The starting design is a 79-residue helical minibinder that rests its first, third and fourth helices against a loop-rich surface of the target, a jacalin-type lectin domain-containing protein from Didymodactylos carnosus. All structures and binding outcomes here are computed predictions, with no measured affinities behind them.

Target sequence: MLFVVIPCTGWVVTKGLAYGDGVGGSPFDDSTDVGDSCPIYPSMISFAADHLCVASLNTTYKSVHKNSTQLRYDFSQALEDVETLTLDTDEWVIKVNGITGGFINALQFHTNKGRQTRLVGVSSGTSWSEGGGGAKVLSYFNGRYGDEINQIQLNFVPADPGKYISLLATI

Starting binder sequence: SEEEDEAFAAAREGGDGREFTESDKKELKKEVKKAVKESGGKNLKRVIMMTIVKYYAKNNIAYDADKVHALLKASLAAQ

Predicted complex (target, then binder):
């Protein structure tokens, strides 16, 4: 029996604006770190803030090939009151709200099923919103992190599930 | 932590406090340097954050989250 992995084609990433400070923390790119030829999507987002800003962003990604969890936080820091969004199979993040000040002060996620997280973090700063138009869904984060989330950039892909075939669907 | 919660609560309760001045900036810089030295250079964000917040409470300075964030960022860059 032969298994054929069919790479995805014809999809493109639409990058949002980069929010936050471009010099603090260490760079990360969840797409590069997962390393998949097909679109990746969050299946779970766990995030928390301290008294100043969002300090952890931990995302489990799924694709037609794999699942991979990317941890963006300082292991020496214990954070309480973690907000977790676990997405159903047919559920995607379609809108992200945030607040930026000296850091990424707060984040909130909305799904195509009308679910939303709390706005986690500090409410002062400059509010922003990306997504919500219905044609695109959140794919992955990139940015900078350290003791806090220093910078975040959102990456969207078309809401078009017909662009790839599962690993086991090929004969 | 409970210690962090108490410090921020104390700073925020001084809502009718005075403005942060250049004299405060100079004195806070000295206090941050002392606290960083005593910590051995470990847990800098937490050490500096707690120093700033306790300074606000001690000196009855009106809490301003944007100013506190800017002070923390500048202090971290100076280390």
């Amino acid at each position: 029996m032969l298994f054929v992995v069919i790479p995805c084609t014809g999809w493109v990433v639409t990058k949002g604006l980069a929010y936050g400070d471009g010099v603090g923390g260490s760079p990360f790119d969840d797409s590069t770190d997962v390393g998949d030829s097909c679109p990746i999507y969050p299946s779970m987002i766990s995030f928390a803030a301290d008294h100043l800003c969002v300090a952890s962003l931990n995302t489990t990604y799924k694709s037609v090939h794999k699942n991979s969890t990317q941890l963006r936080y300082d292991f020496s820091q214990a954070l309480e009151d973690v907000e977790t969004l676990t997405l159903d199979t047919d559920e995607w993040v379609i809108k992200v709200n945030g607040i930026t000040g000296g850091f990424i002060n707060a984040l909130q996620f909305h799904t195509n099923k009308g679910r939303q997280t709390r706005l986690v973090g500090v409410s002062s700063g400059t509010s922003w919103s990306e997504g919500g138009g219905g044609a695109k869904v959140l794919s992955y984060f990139n940015g900078r992190y350290g003791d806090e989330i220093n910078q975040i950039q959102l990456n969207f892909v078309p809401a078009d599930p017909g662009k790839y075939i599962s690993l086991l669907a090929t004969i | 932590s409970e210690e962090e919660d108490e410090a921020f609560a104390a700073a925020r309760e001084g809502g009718d406090g005075r403005e942060f001045t250049e004299s405060d900036k100079k004195e806070l810089k000295k206090e941050v340097k002392k606290a960083v030295k005593e910590s051995g250079g470990k847990n800098l964000k937490r050490v500096i954050m707690m120093t700033i917040v306790k300074y606000y409470a001690k000196n009855n300075i009106a809490y301003d989250a944007d100013k506190v964030h800017a002070l923390l960022k500048a202090s971290l860059a100076a280390q």

On binder helix 1, Asp5 hydrogen-bonds to target His51, and Phe8 lies against His51 and Leu52. On helix 3, Lys45 forms salt bridges with target Asp50 and Glu148 and hydrogen-bonds to the Asp147 backbone, while Met49 touches Leu52. On helix 4, His69 contacts target Leu52, Leu72 meets Phe103, and Lys73 pairs with Asp21. Each round alters the reference, meaning the best design so far, and is compared with it.

Given D5S, the first variant is expected to fall short of the reference in binding. Asp5 hydrogen-bonds to target His51, and the shorter, uncharged serine may be a poorer partner. The variant cannot be placed reliably on the target, so its own contacts are unknown.

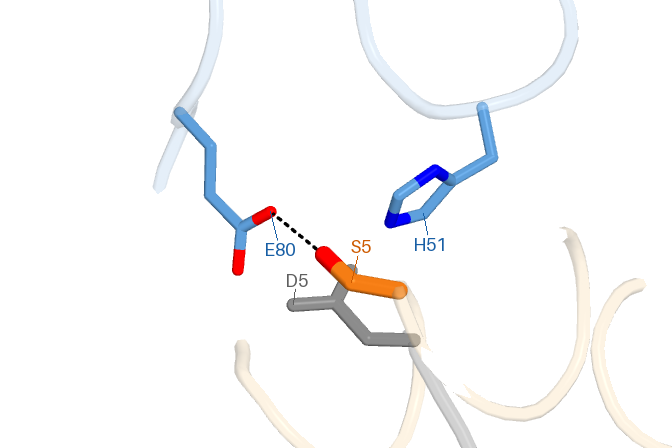
D5S near target His51 and Glu80, with the old side chain gray, the new one orange and target residues blue. Dashes in these pictures mark polar contacts in a single prediction; the text goes by what most predictions agree on, which may be fewer bonds.

In round 2, D5H with K73S seems to hurt predicted binding, and the binder's position is uncertain. Histidine replaces the carboxylate facing target His51, and serine cannot reproduce the Lys73 salt bridge to Asp21. Either loss could be responsible.

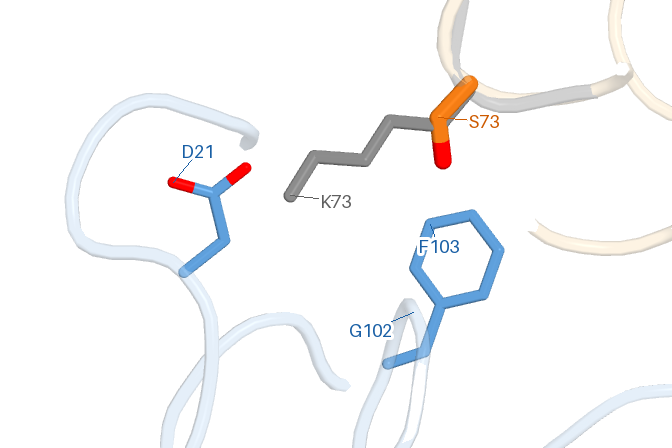
K73S, overlaid on the reference pose, near target Asp21, Gly102 and Phe103.

Following L72F in round 3, the complex is predicted to be less stable. Leu72 on helix 4 sits against target Phe103. A rigid aromatic ring may be too bulky there, although no dependable pose shows a clash.

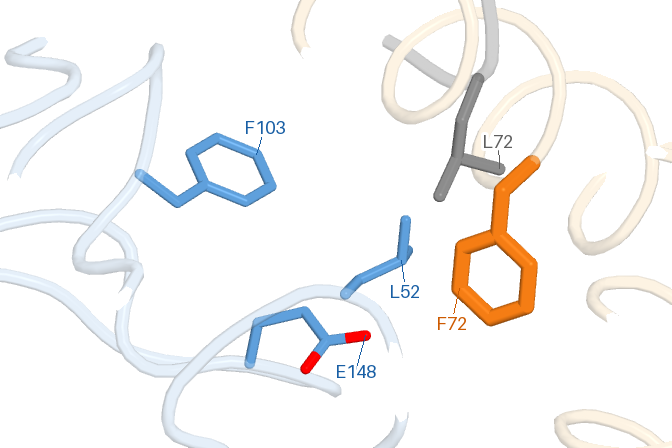
L72F near target Leu52, Phe103 and Glu148.

With H69F and L72F in round 4, the modelled complex forms less readily and has no well-defined arrangement. His69 hydrogen-bonds to the backbone of target Leu52, which a phenylalanine ring cannot do. L72F is unfavorable alone, however, so the cost of H69F remains open.

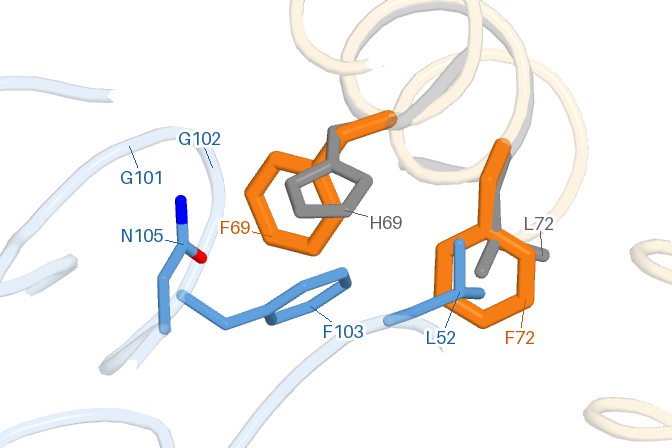
H69F and L72F, overlaid on the reference pose, near target Leu52, Gly102 and Phe103.

In round 5, A65M with D66E probably lifts predicted affinity above the reference. On helix 4, Ala65 only grazes target Ser124, whereas the longer Met65 lies against Val122 and Ser124. Position 66 makes no lasting target contact as either acid. Elsewhere, binder Val68 gains contact with Leu52, and Lys45 loses its salt bridge to Glu148. Added nonpolar packing is a plausible explanation, but neither change is tested alone. Both enter the reference.

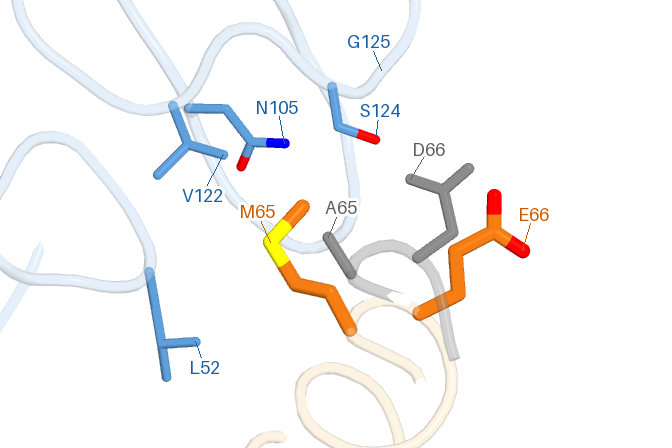
A65M and D66E near target Leu52, Val122 and Ser124.

For F8N in round 6, the computed outcome is strongly negative for binding. Phe8 covers target His51 and Leu52, and a small polar amide probably cannot replace that broad nonpolar face. The variant has no trustworthy placement.

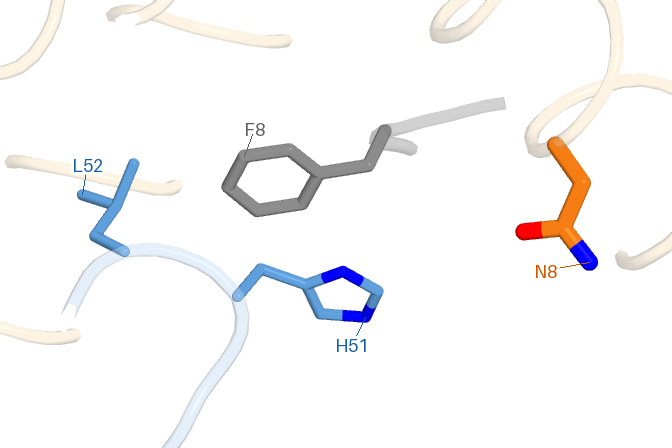
F8N, overlaid on the reference pose, near target His51 and Leu52.

Given N43D in round 7, the variant is expected to bind less well than the reference. Asn43, in a binder loop, hydrogen-bonds to target Ser76. Aspartate keeps the size but gives up the amide donor and adds negative charge. Either could matter, and the pose is too uncertain to tell.

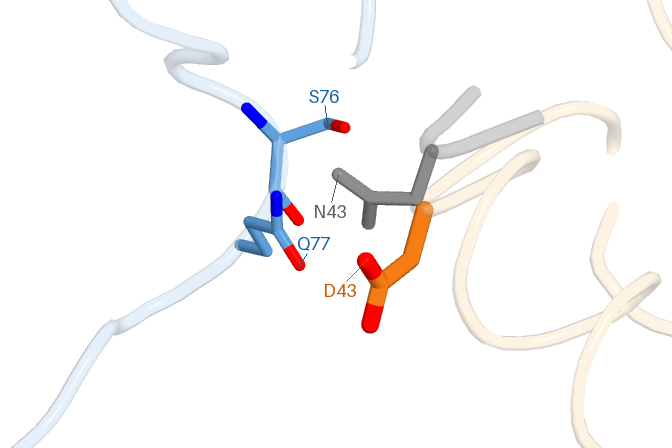
N43D near target Ser76 and Gln77.

In round 8, F8G with H69A seems to hurt predicted binding severely, leaving the docking unresolved. Glycine removes the ring that covers target His51 and Leu52. Alanine removes the imidazole of His69, which in this reference hydrogen-bonds to the Leu52 and Gly102 backbones and touches both residues and Phe103.

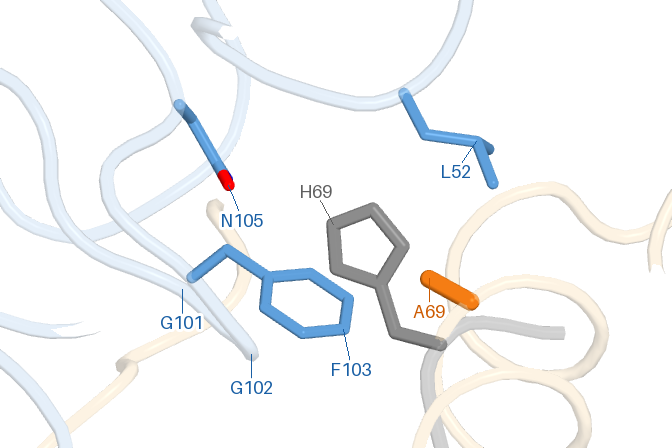
H69A, overlaid on the reference pose, near target Leu52, Gly102 and Phe103.

Following H69A alone in round 9, the complex is predicted to be less stable, again without a reliable pose. This isolates a contribution from His69, presumably its backbone hydrogen bonds, its packing or both. The milder loss than in round 8 suggests that F8G adds to the damage there.

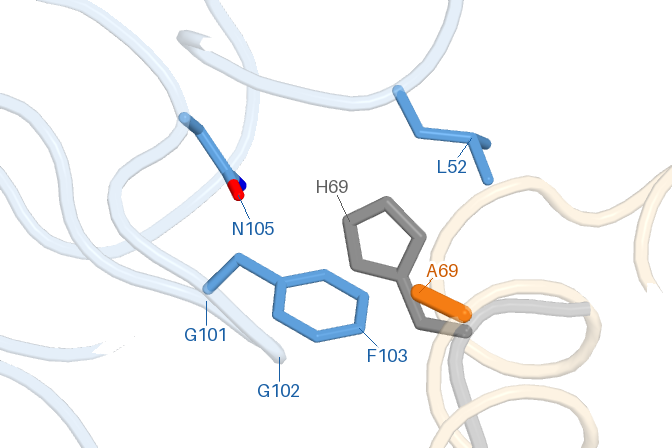
H69A near target Leu52, Gly102 and Phe103.

Upon L76R in round 10, the modelled complex forms much more readily. Binder Leu76 on helix 4 scarcely reaches target Glu148, while Arg76 forms salt bridges with both Asp147 and Glu148. A long, positive side chain appears well matched to this acidic loop. Binder Lys45 regains its Glu148 salt bridge, loses its packing there, and now hydrogen-bonds to the Asp147 backbone instead of reaching that residue through its own backbone. Val68 loses contact with Leu52. L76R is carried forward.

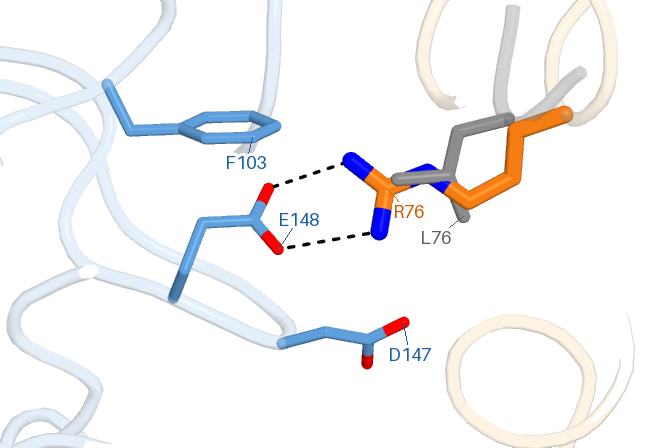
L76R near target Phe103, Asp147 and Glu148.

In round 11, M49L with H69F probably drops predicted affinity far below the reference. Branched leucine replaces the flexible methionine against target Leu52, and phenylalanine removes the His69 hydrogen bonds to Leu52 and Gly102. The lost bonds are a likely cause, but the pose is unsettled and the two effects cannot be separated.

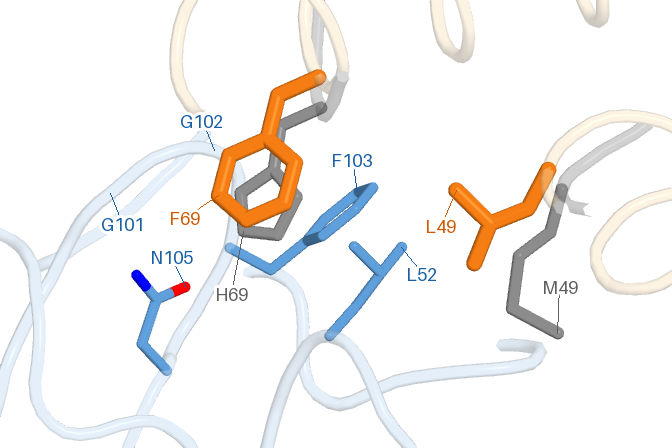
H69F and M49L near target Leu52, Gly102 and Phe103.

For Y63F in round 12, the computed outcome is positive for binding. The change removes a hydroxyl from a binder loop, where neither tyrosine nor phenylalanine contacts the target consistently. The contacts do not explain the gain. Y63F joins the reference.

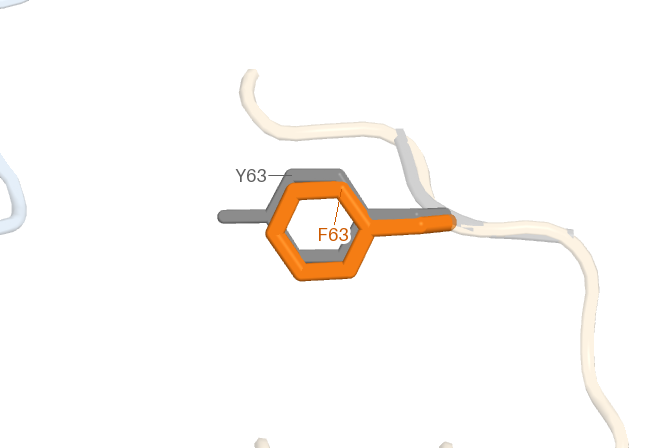
Y63F, with no target residue close enough to be drawn.

Given M49A and L72V in round 13, the variant is expected to bind about as well as the reference. Ala49 still touches target Leu52, Val72 contacts Leu52 where Leu72 contacted Phe103, and binder Lys45 also comes against Leu52. This repacking may compensate for the smaller side chains. Neither change is retained.

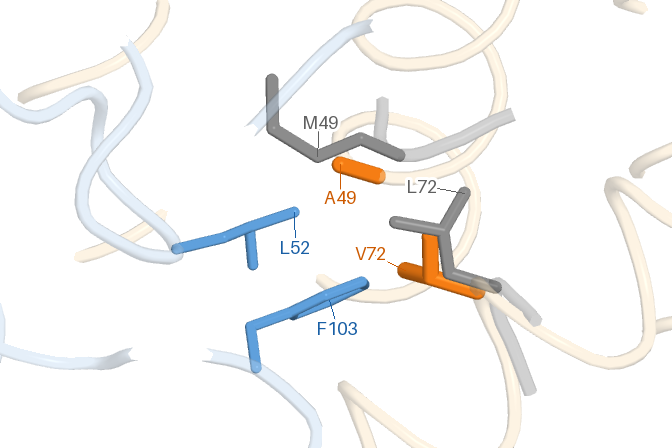
L72V and M49A near target Leu52 and Phe103.

In round 14, E4Q with H69F seems to hurt predicted binding greatly, and no clear pose emerges. Glu4 on helix 1 only brushes target His51, whereas His69 is hydrogen-bonded to the target backbone. H69F is therefore the likelier cause, though removing the Glu4 charge could contribute.

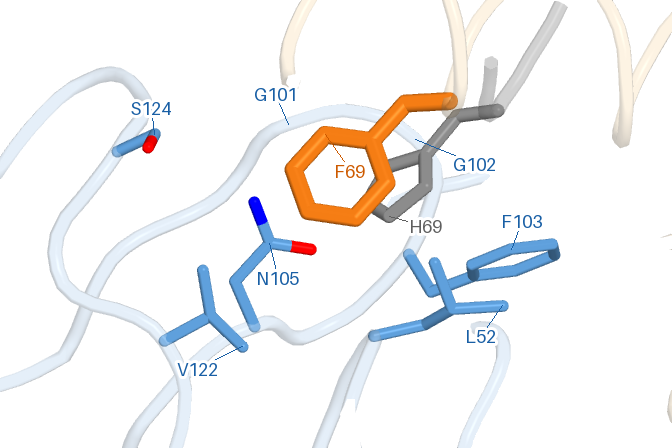
H69F near target Leu52, Gly102 and Phe103.

Following F8G alone in round 15, the complex is predicted to be far less stable, with no secure placement. Glycine offers no side chain to target His51 and Leu52 and may also loosen helix 1. Together with F8N, this points to a need for the large nonpolar ring.

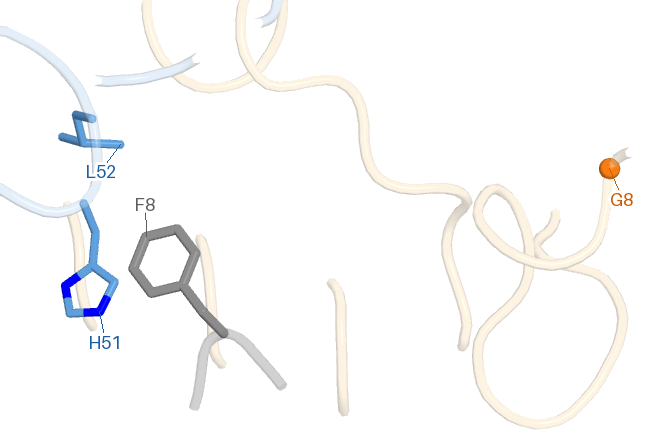
F8G, overlaid on the reference pose, near target His51 and Leu52.

With F8V and K73F in round 16, the modelled complex forms far less readily and its geometry is uncertain. Valine is nonpolar but offers much less surface than Phe8. Lys73 pairs with target Asp21, hydrogen-bonds to the Gly102 backbone and lies against Gly102 and Phe103, and phenylalanine can make neither polar interaction. Both changes may contribute.

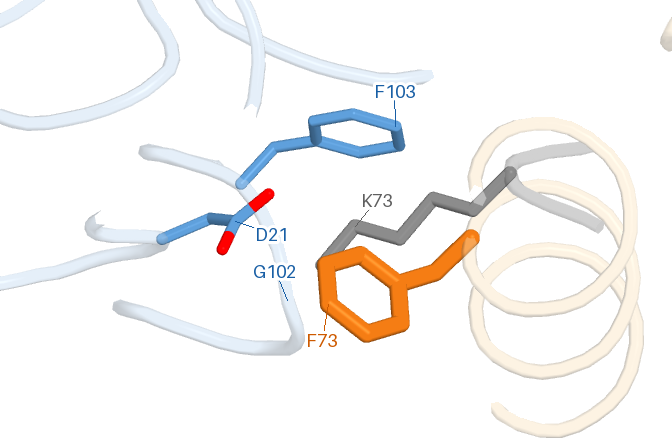
K73F near target Asp21, Gly102 and Phe103.

In round 17, E4H with H69F probably leaves predicted affinity far below the reference, without a dependable pose. Glu4 is marginal to the interface, while phenylalanine again removes the His69 hydrogen bonds. Every variant containing H69F fares worse, which implicates it, although it is never tested alone.

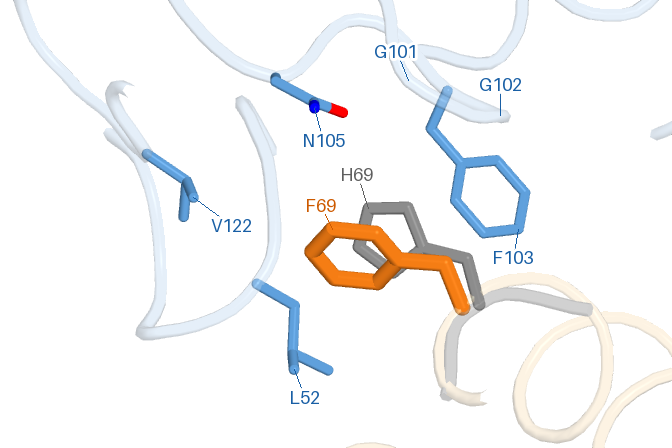
H69F near target Leu52, Gly102 and Phe103.

The best design is the round 12 variant, which carries Y63F, A65M, D66E and L76R. It has a confidently modelled interface, in which Met65 now rests on target Leu52, and is predicted to bind far better than the starting design.

Final binder sequence: SEEEDEAFAAAREGGDGREFTESDKKELKKEVKKAVKESGGKNLKRVIMMTIVKYYAKNNIAFDMEKVHALLKASRAAQ

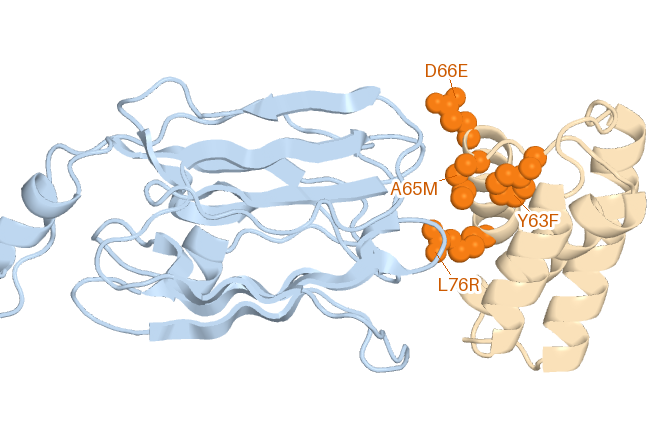
The final complex, with the target pale blue, the binder pale orange and the side chains that differ from the start as orange spheres.

The predictions favor a binder that surrounds target Leu52 and Phe103 with nonpolar surface and meets the nearby acids with positive charge. Binder position 8 is best served by phenylalanine against His51 and Leu52, and position 69 by histidine, which both packs and hydrogen-bonds to the Leu52 and Gly102 backbones. Arginine at 76, facing Asp147 and Glu148, gives the largest single predicted gain. Lys45 pairs with Asp50 and Glu148, and Lys73 with Asp21, although neither lysine is tested in isolation. Aspartate at 5 and asparagine at 43 are preferred over the replacements tried. Methionine at 65 with glutamate at 66 is favored, as is phenylalanine at 63 for reasons that remain unclear. Positions 49 and 72 tolerate smaller aliphatic residues when changed together. The predictions argue against a small or polar residue at 8, loss of the imidazole at 69, phenylalanine at 72 and, more tentatively, loss of the positive charge at 73.